# A Nanobody at the Chain Ends of Acyl Carrier Protein

The starting design was a nanobody (VHH) that sat against the last helix and C-terminal tail of an acyl carrier protein from Bacillaceae. All structures here were modelled, and every binding effect is a prediction drawn from them.

Target: MDKTDLRDKVIEKVNEVLYEKVSREDSTNLLKRGLDSISFIRIIVLLEDELEIEIEDDDILLENFNSVDTICNLISKYIVDE

Starting nanobody: QVQLQESGGGLVQAGGSLRLSCAASGNTYDIGNMGWYRQAPGKEREFVAAINYIGQTKYADSVKGRFTISRDNAKNTVYLQMNSLKPEDTAVYYCASNFGEYWGQGTQVTVSS

Computed backbone of the complex, before any changes:
Amino acid sequence: MDKTDLRDKVIEKVNEVLYEKVSREDSTNLLKRGLDSISFIRIIVLLEDELEIEIEDDDILLENFNSVDTICNLISKYIVDE
Amino acid sequence: QVQLQESGGGLVQAGGSLRLSCAASGNTYDIGNMGWYRQAPGKEREFVAAINYIGQTKYADSVKGRFTISRDNAKNTVYLQMNSLKPEDTAVYYCASNFGEYWGQGTQVTVSS
Repeated sequence: MDKTDLRDKVIEKVNEVLYEKVSREDSTNLLKRGLDSISFIRIIVLLEDELEIEIEDDDILLENFNSVDTICNLISKYIVDE
Repeated sequence: QVQLQESGGGLVQAGGSLRLSCAASGNTYDIGNMGWYRQAPGKEREFVAAINYIGQTKYADSVKGRFTISRDNAKNTVYLQMNSLKPEDTAVYYCASNFGEYWGQGTQVTVSS
């Protein structure tokens, strides 16, 4: 899995949850697109299941989920791939 | 931004050992996944080893049992212990973070027969 594949998986899961969708070109400001304390937990659960990871409680902060790129950087702590 | 600096390369005889270091600057999200890659003259760059922030590792088949990746999160440093070196291990070794988003400048490893 490379960076583009990770980014596409994150976009897919964000778009399963948020009403206002993101794209590869426009994937910031998730709080303005309706991300809140309920929907961000749903995104975490979807990503943990898809990627077979367990995100630590210290990383589960709403502000860490405000863009696709920020989510990707957080997820990279838990992935050991080529 | 993130800066990666490799060290520890050099000339060593076959069967010898070297330890590479990669000092990283940046927060934990910018260096969460760290890896070593290598490129020999005339070849494509290839994966050697990776480690995530929680210590899980992966190795290329060609180095399993001979190379060990580790990290010290307090120092933001990743290591590659290379044992039982072979001439085919000769390459420039690169440190990379987050799937190649950031790269070091490389350090030369030369294994003589």

Numbering is sequential along each chain, with no antibody scheme applied. The binder's CDR1 and CDR2 loops lay along target residues 73 to 82, and its framework Phe47 met the terminal Glu82. From CDR3, Phe99 packed against target Lys3, Leu6, Ser76 and Ile79, spanning both ends of the chain. Each design was made from, and compared with, the best one so far, called the parent.

## CDR1 and its neighbours along the helix and tail

Tyr29Asn replaced a binder ring that rested on target Asn73. The variant's predicted grip on the target loosened, and the parent was kept. Asn29 found no steady partner, although binder Asn33 gained a hydrogen bond to the backbone of target Ser76. The shorter amide probably could not reach the surface that the ring had covered.

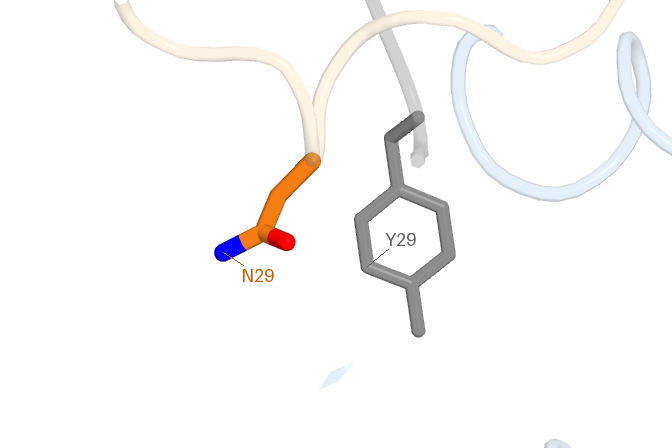
Tyr29Asn, with the old binder laid onto the new pose and no target residue near enough to draw; close-ups show old side chains in gray, new ones in orange and target residues in blue. Only one of the repeated predictions is pictured each time, with dashes for its possible hydrogen bonds; the discussion ignores those that don't recur across predictions.

Asn33Pro removed a binder side chain that hydrogen-bonded to the backbone of target Ile79. This replacement tended to improve predicted binding, and the design became the parent. Pro33 packed against target Asp81. Because proline restricts the backbone, a better-shaped loop may have repaid the lost bond.

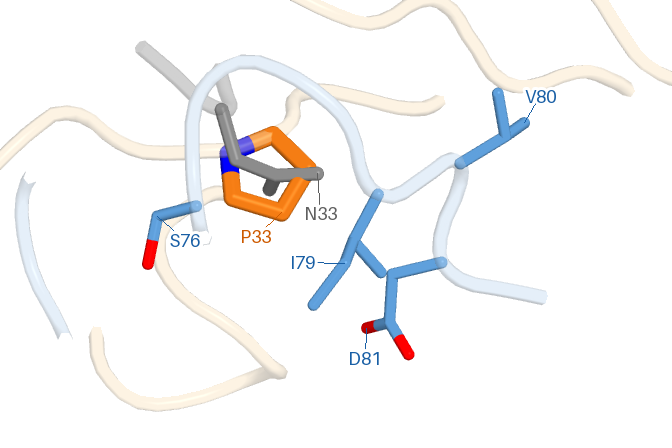
Asn33Pro beside target Ser76, Ile79, Val80 and Asp81.

Pro33Leu + Ala50Pro + Lys58Ile changed three binder residues facing the target's tail: Pro33 lay on Asp81, Ala50 grazed Val80 and Asp81, and Lys58 formed a salt bridge with Glu82. Introduced together, they gave a severely compromised predicted affinity. No reliable bound arrangement emerged. Isoleucine cannot form a salt bridge, and proline can distort a strand, but neither could be blamed alone.

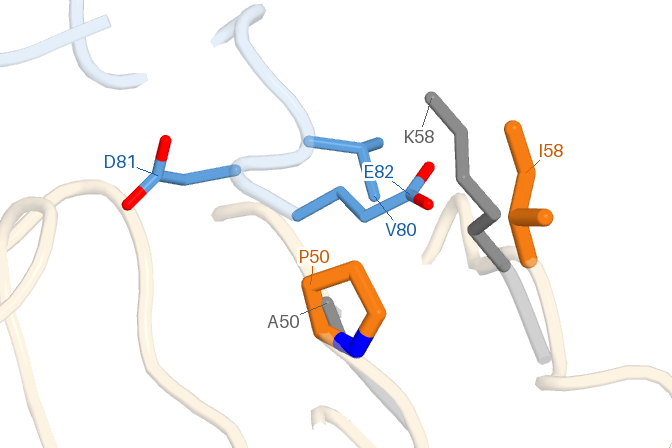
Lys58Ile and Ala50Pro, laid onto the parent's pose, near target Val80, Asp81 and Glu82.

Pro33Leu + Ile54Val again altered the residue on target Asp81, and shortened one that packed on target Tyr78. Under this variant, the modelled interaction was strongly disfavoured, and its placement was again uncertain. Leu33 was common to both designs, which cast suspicion on it without isolating its effect.

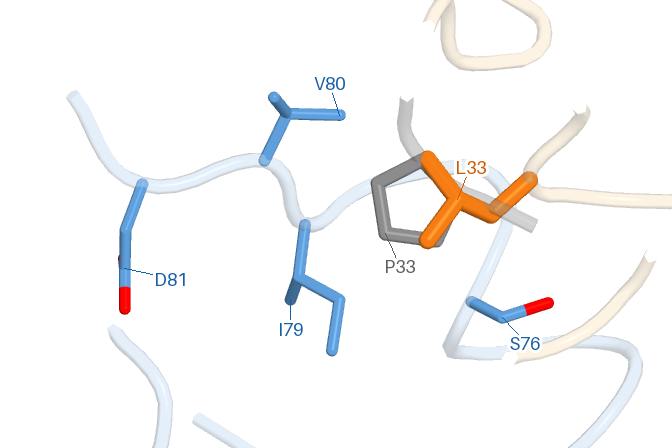
Pro33Leu near target Ser76, Ile79, Val80 and Asp81.

## CDR2 and CDR3 around Tyr78 and Asp81 of the target

Gln56Lys + Gly100Arg changed two marginal contacts: binder Gln56 brushed target Tyr78 and Val80, and binder Gly100 brushed Asp81. Built from the parent, this design was predicted to be the stronger binder and took its place. Arg100 formed a salt bridge with target Asp81 and a hydrogen bond to the backbone of target Met1, while binder Phe99 lost its packing on Met1. Lys56 only skimmed target Val80. Arginine's long, positive side chain suited the acidic tail and was the likelier contributor, though the replacements were not separated.

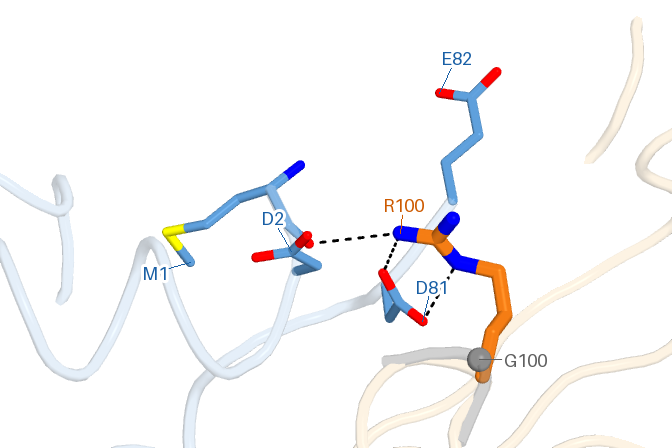
Gly100Arg among target Met1, Asp2, Asp81 and Glu82.

Asn52Phe + Tyr53Phe + Arg100Val altered that arginine and two CDR2 residues. Binder Asn52 had packed along target Lys77 to Val80 and hydrogen-bonded to the Tyr78 backbone, while binder Tyr53 held Lys77 through packing and a backbone hydrogen bond. The predicted grip loosened greatly. The model offered no dependable pose, so crowding at position 52 and loss of the arginine's charge were only possible explanations.

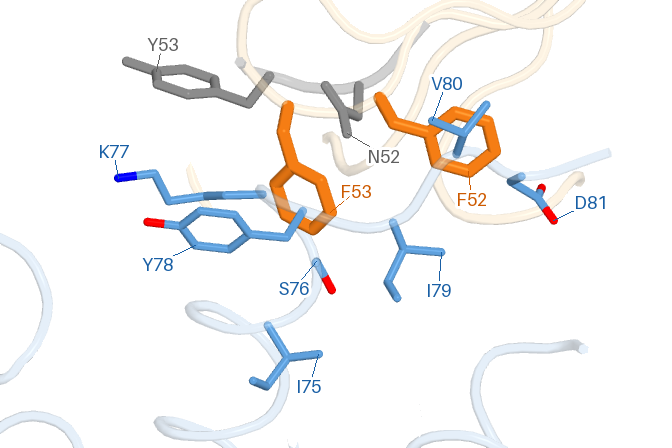
Asn52Phe and Tyr53Phe, laid onto the parent's pose, along target Ile75 to Asp81.

Asn52His changed only the binder residue bonded to the backbone of target Tyr78. It worsened predicted binding by a large margin. His52 still packed along target Lys77 to Val80 but made no such bond. A ring was probably too bulky to settle well this close to the target's main chain.

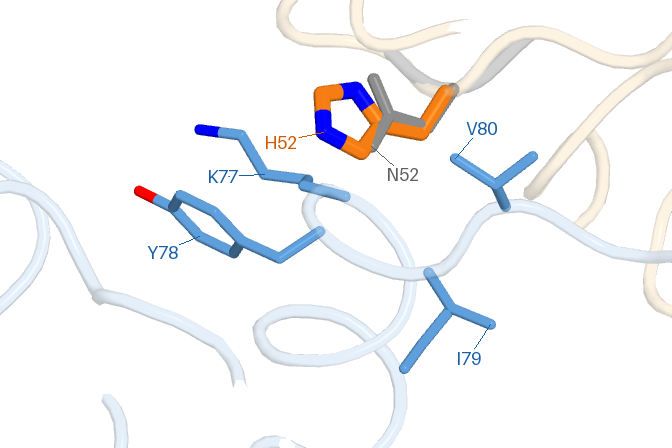
Asn52His against target Lys77, Tyr78, Ile79 and Val80.

Ile54Val + Asn98Lys replaced binder residues that packed on target Tyr78 and Lys3, respectively. The pair gave a sharply reduced predicted affinity. Val54 retained the Tyr78 contact, whereas Lys98 placed a positive charge beside target Lys3. Repulsion between the lysines was the more plausible cause.

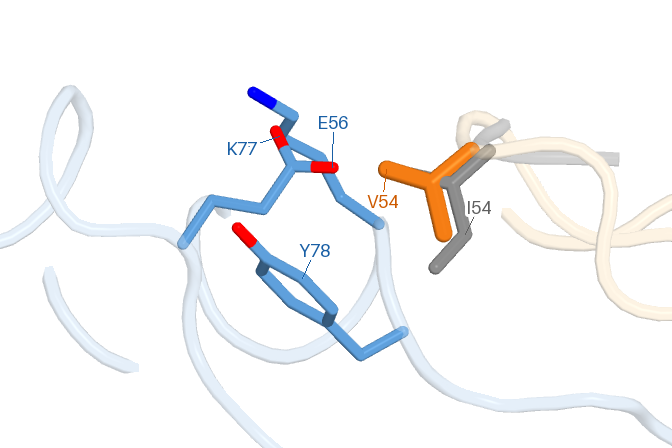
Ile54Val near target Glu56, Lys77 and Tyr78.

Asn98His + Arg100Ala changed the binder's contact with target Lys3 and its link to Met1 and Asp81. Interaction was predicted to be heavily disfavoured. His98 still touched Lys3, but Ala100 had no lasting partner, and binder Pro33 and Phe99 both lost their packing on Asp81. This suggested that the arginine had helped hold the tail against its neighbours.

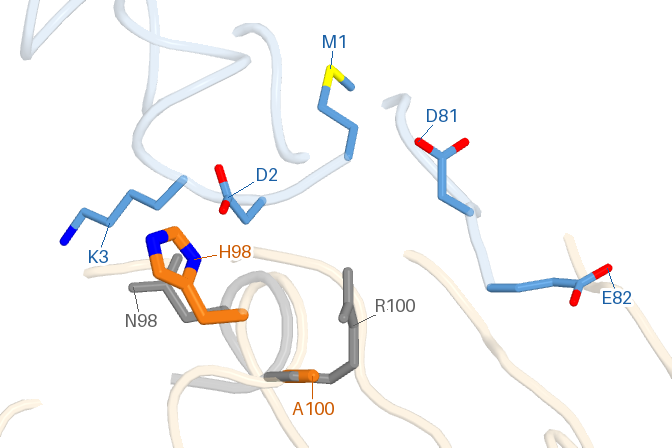
Arg100Ala and Asn98His near target Met1, Lys3, Asp81 and Glu82.

Pro33Asn + Arg100Gly restored the starting residues at two binder positions that touched target Asp81. The design was predicted to be much the weaker binder, and the parent stood. No convincing complex was obtained, although only Lys56 distinguished it from the starting design. The result supported proline and arginine jointly and gave no sign that Lys56 helped by itself.

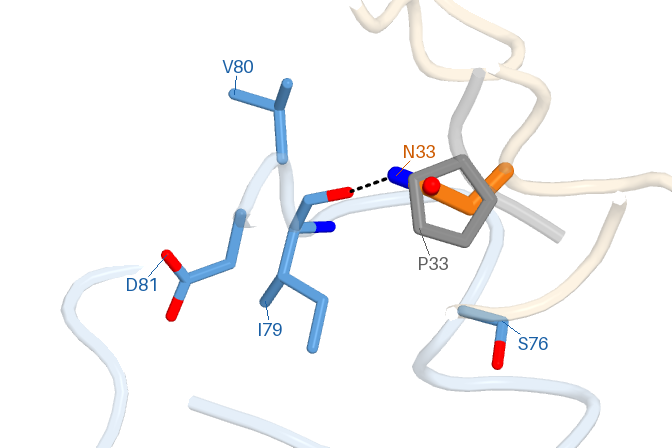
Pro33Asn near target Ser76, Ile79, Val80 and Asp81.

## The target's last helix and the loops flanking it

Gly32Tyr + Asn52Ala + Ile54Val changed binder Gly32, which scarcely reached target Ser76, along with Asn52 on the Lys77 to Val80 stretch and Ile54 on Tyr78. The predicted grip tightened, and this design became the parent. Tyr32 covered target Asn73, Ser76 and Lys77. Ala52 packed on target Tyr78 and Val80, and Val54 added packing and a backbone hydrogen bond to target Lys77. Binder Tyr37 gained a hydrogen bond to the Asp81 backbone, while Pro33 lost its packing there.

Smaller CDR2 side chains may have let the loop approach more closely as the new ring covered the helix, though credit could not be divided. Evidently the Asn52 hydrogen bond was dispensable in this setting, and valine was acceptable at position 54.

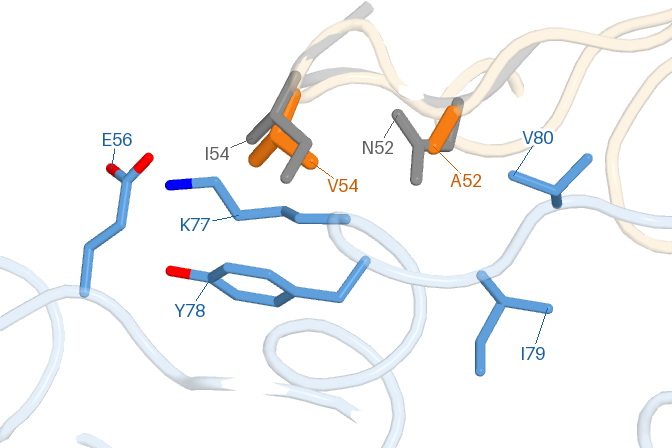
Asn52Ala and Ile54Val beside target Lys77, Tyr78, Ile79 and Val80.

Tyr32Gly + Pro33Asn + Arg100Gly removed the ring on the target's helix, a proline now only lightly in contact, and the arginine bridging to target Asp81. Together they greatly worsened predicted binding. Asn33 hydrogen-bonded to target Ser76 and Ile79, and binder Tyr29 gained contacts with target Asp59 and Leu74. Neither glycine held the target firmly, however, and binder Tyr37 and Asn98 lost their hydrogen bonds to Asp81 and Lys3. The new contacts apparently could not offset these losses.

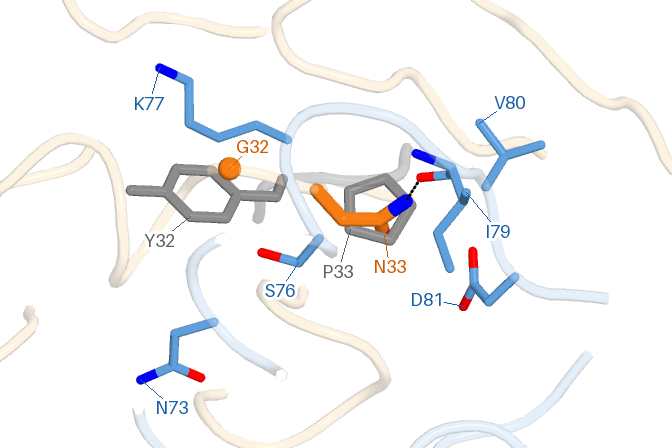
Pro33Asn and Tyr32Gly near target Asn73, Ser76, Lys77, Ile79 and Asp81.

## CDR3, CDR2 and the target's two termini

Asn98Glu + Arg100His replaced the binder's hydrogen bond to target Lys3 and its salt bridge to Asp81. Introduced into the parent, they lowered the predicted affinity. Glu98 and binder Glu101 both formed salt bridges with Lys3, but His100 merely grazed target Asp81 and Glu82. Histidine is shorter than arginine and mostly neutral, so the loss at the tail probably outweighed the new pairings.

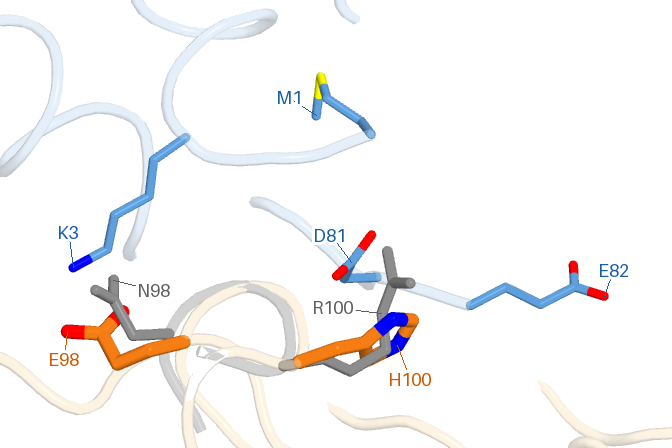
Arg100His and Asn98Glu with target Met1, Lys3, Asp81 and Glu82.

Tyr53Gly + Phe99Leu removed two binder rings, one on target Lys77 and the other among Asp2, Lys3, Leu6, Ser76, Ile79 and Asp81. The computed interaction was strongly disfavoured. Gly53 kept the backbone hydrogen bond but lost the packing, and Leu99 no longer reached Ser76. Binder Pro33 gained a Ser76 contact, but Tyr29 and Tyr32 lost packing on the helix. One or both rings probably helped seat CDR1.

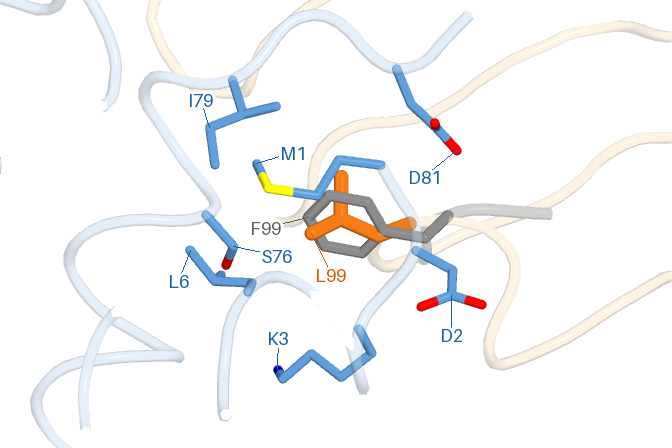
Phe99Leu among target Asp2, Lys3, Leu6, Ser76, Ile79 and Asp81.

Ala50Glu enlarged a binder residue that lay just within reach of target Val80 and Asp81. The variant was predicted to be a far weaker binder than its parent. Glu50 hydrogen-bonded to the backbone of target Asp81 and Glu82, but brought its negative charge close to Asp81. Binder Tyr37 lost its bond to that residue, and CDR1 lost some helix contacts. Repulsion and added bulk probably disturbed the fit.

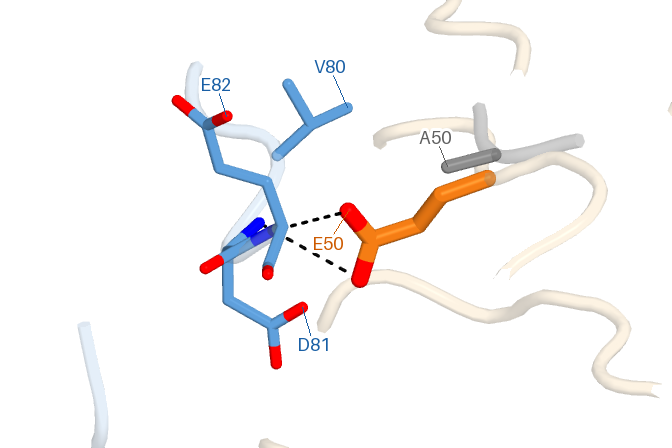
Ala50Glu beside target Val80, Asp81 and Glu82.

Tyr32Asn + Lys58Asn replaced the binder ring on target Asn73, Ser76 and Lys77 and the lysine paired with Glu82. The predicted grip loosened sharply. Both asparagines made only glancing contact. Binder Pro33 and Ala50 now packed on target Asp81, but Tyr37 and Arg100 lost hydrogen bonds to it and Phe99 lost packing. The short, neutral amides seemingly supplied neither the ring's surface nor the lysine's charge.

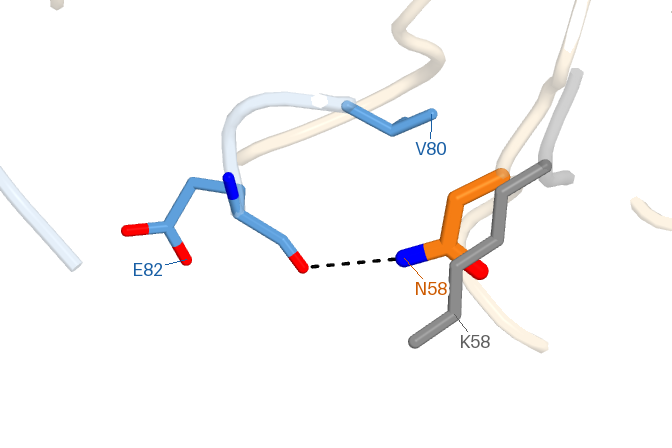
Lys58Asn near target Val80 and Glu82.

## The interface as a whole

The best design carried Gly32Tyr + Asn33Pro + Asn52Ala + Ile54Val + Gln56Lys + Gly100Arg. It was predicted to bind far better than the starting nanobody, with a confidently modelled interface.

Final nanobody: QVQLQESGGGLVQAGGSLRLSCAASGNTYDIYPMGWYRQAPGKEREFVAAIAYVGKTKYADSVKGRFTISRDNAKNTVYLQMNSLKPEDTAVYYCASNFREYWGQGTQVTVSS

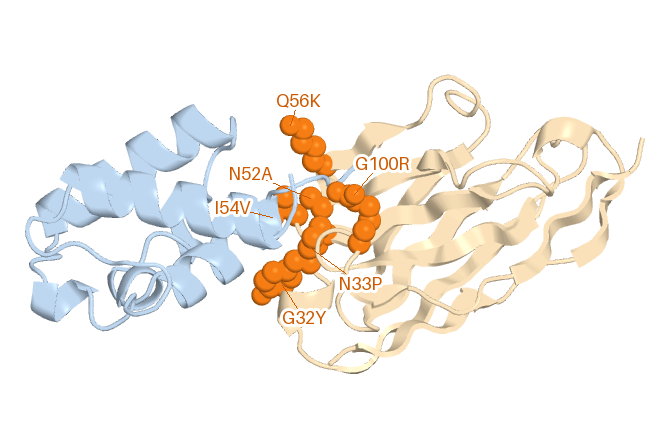
The final complex, with the target in pale blue, the binder in pale orange and side chains that differ from the start as orange spheres.

The predictions favoured long, positive side chains at the target's acidic tail: binder Arg100 for Asp81 and Lys58 for Glu82, supported by framework Tyr37 and Phe47. They favoured aromatic rings at binder positions 29, 32 and 53 along the helix, and Phe99 where the target's two ends met. Compact residues suited the close approaches, with proline at 33, alanine at 50 and 52, and valine at 54 bonding through its backbone to target Lys77. Neutral Asn98 suited target Lys3.

The models argued against a ring at position 52, like charges beside target Lys3 or Asp81, and giving up the arginine. Several of these preferences rested on combined replacements, and extra hydrogen bonds or salt bridges did not rescue designs that lost their hold on the helix or tail.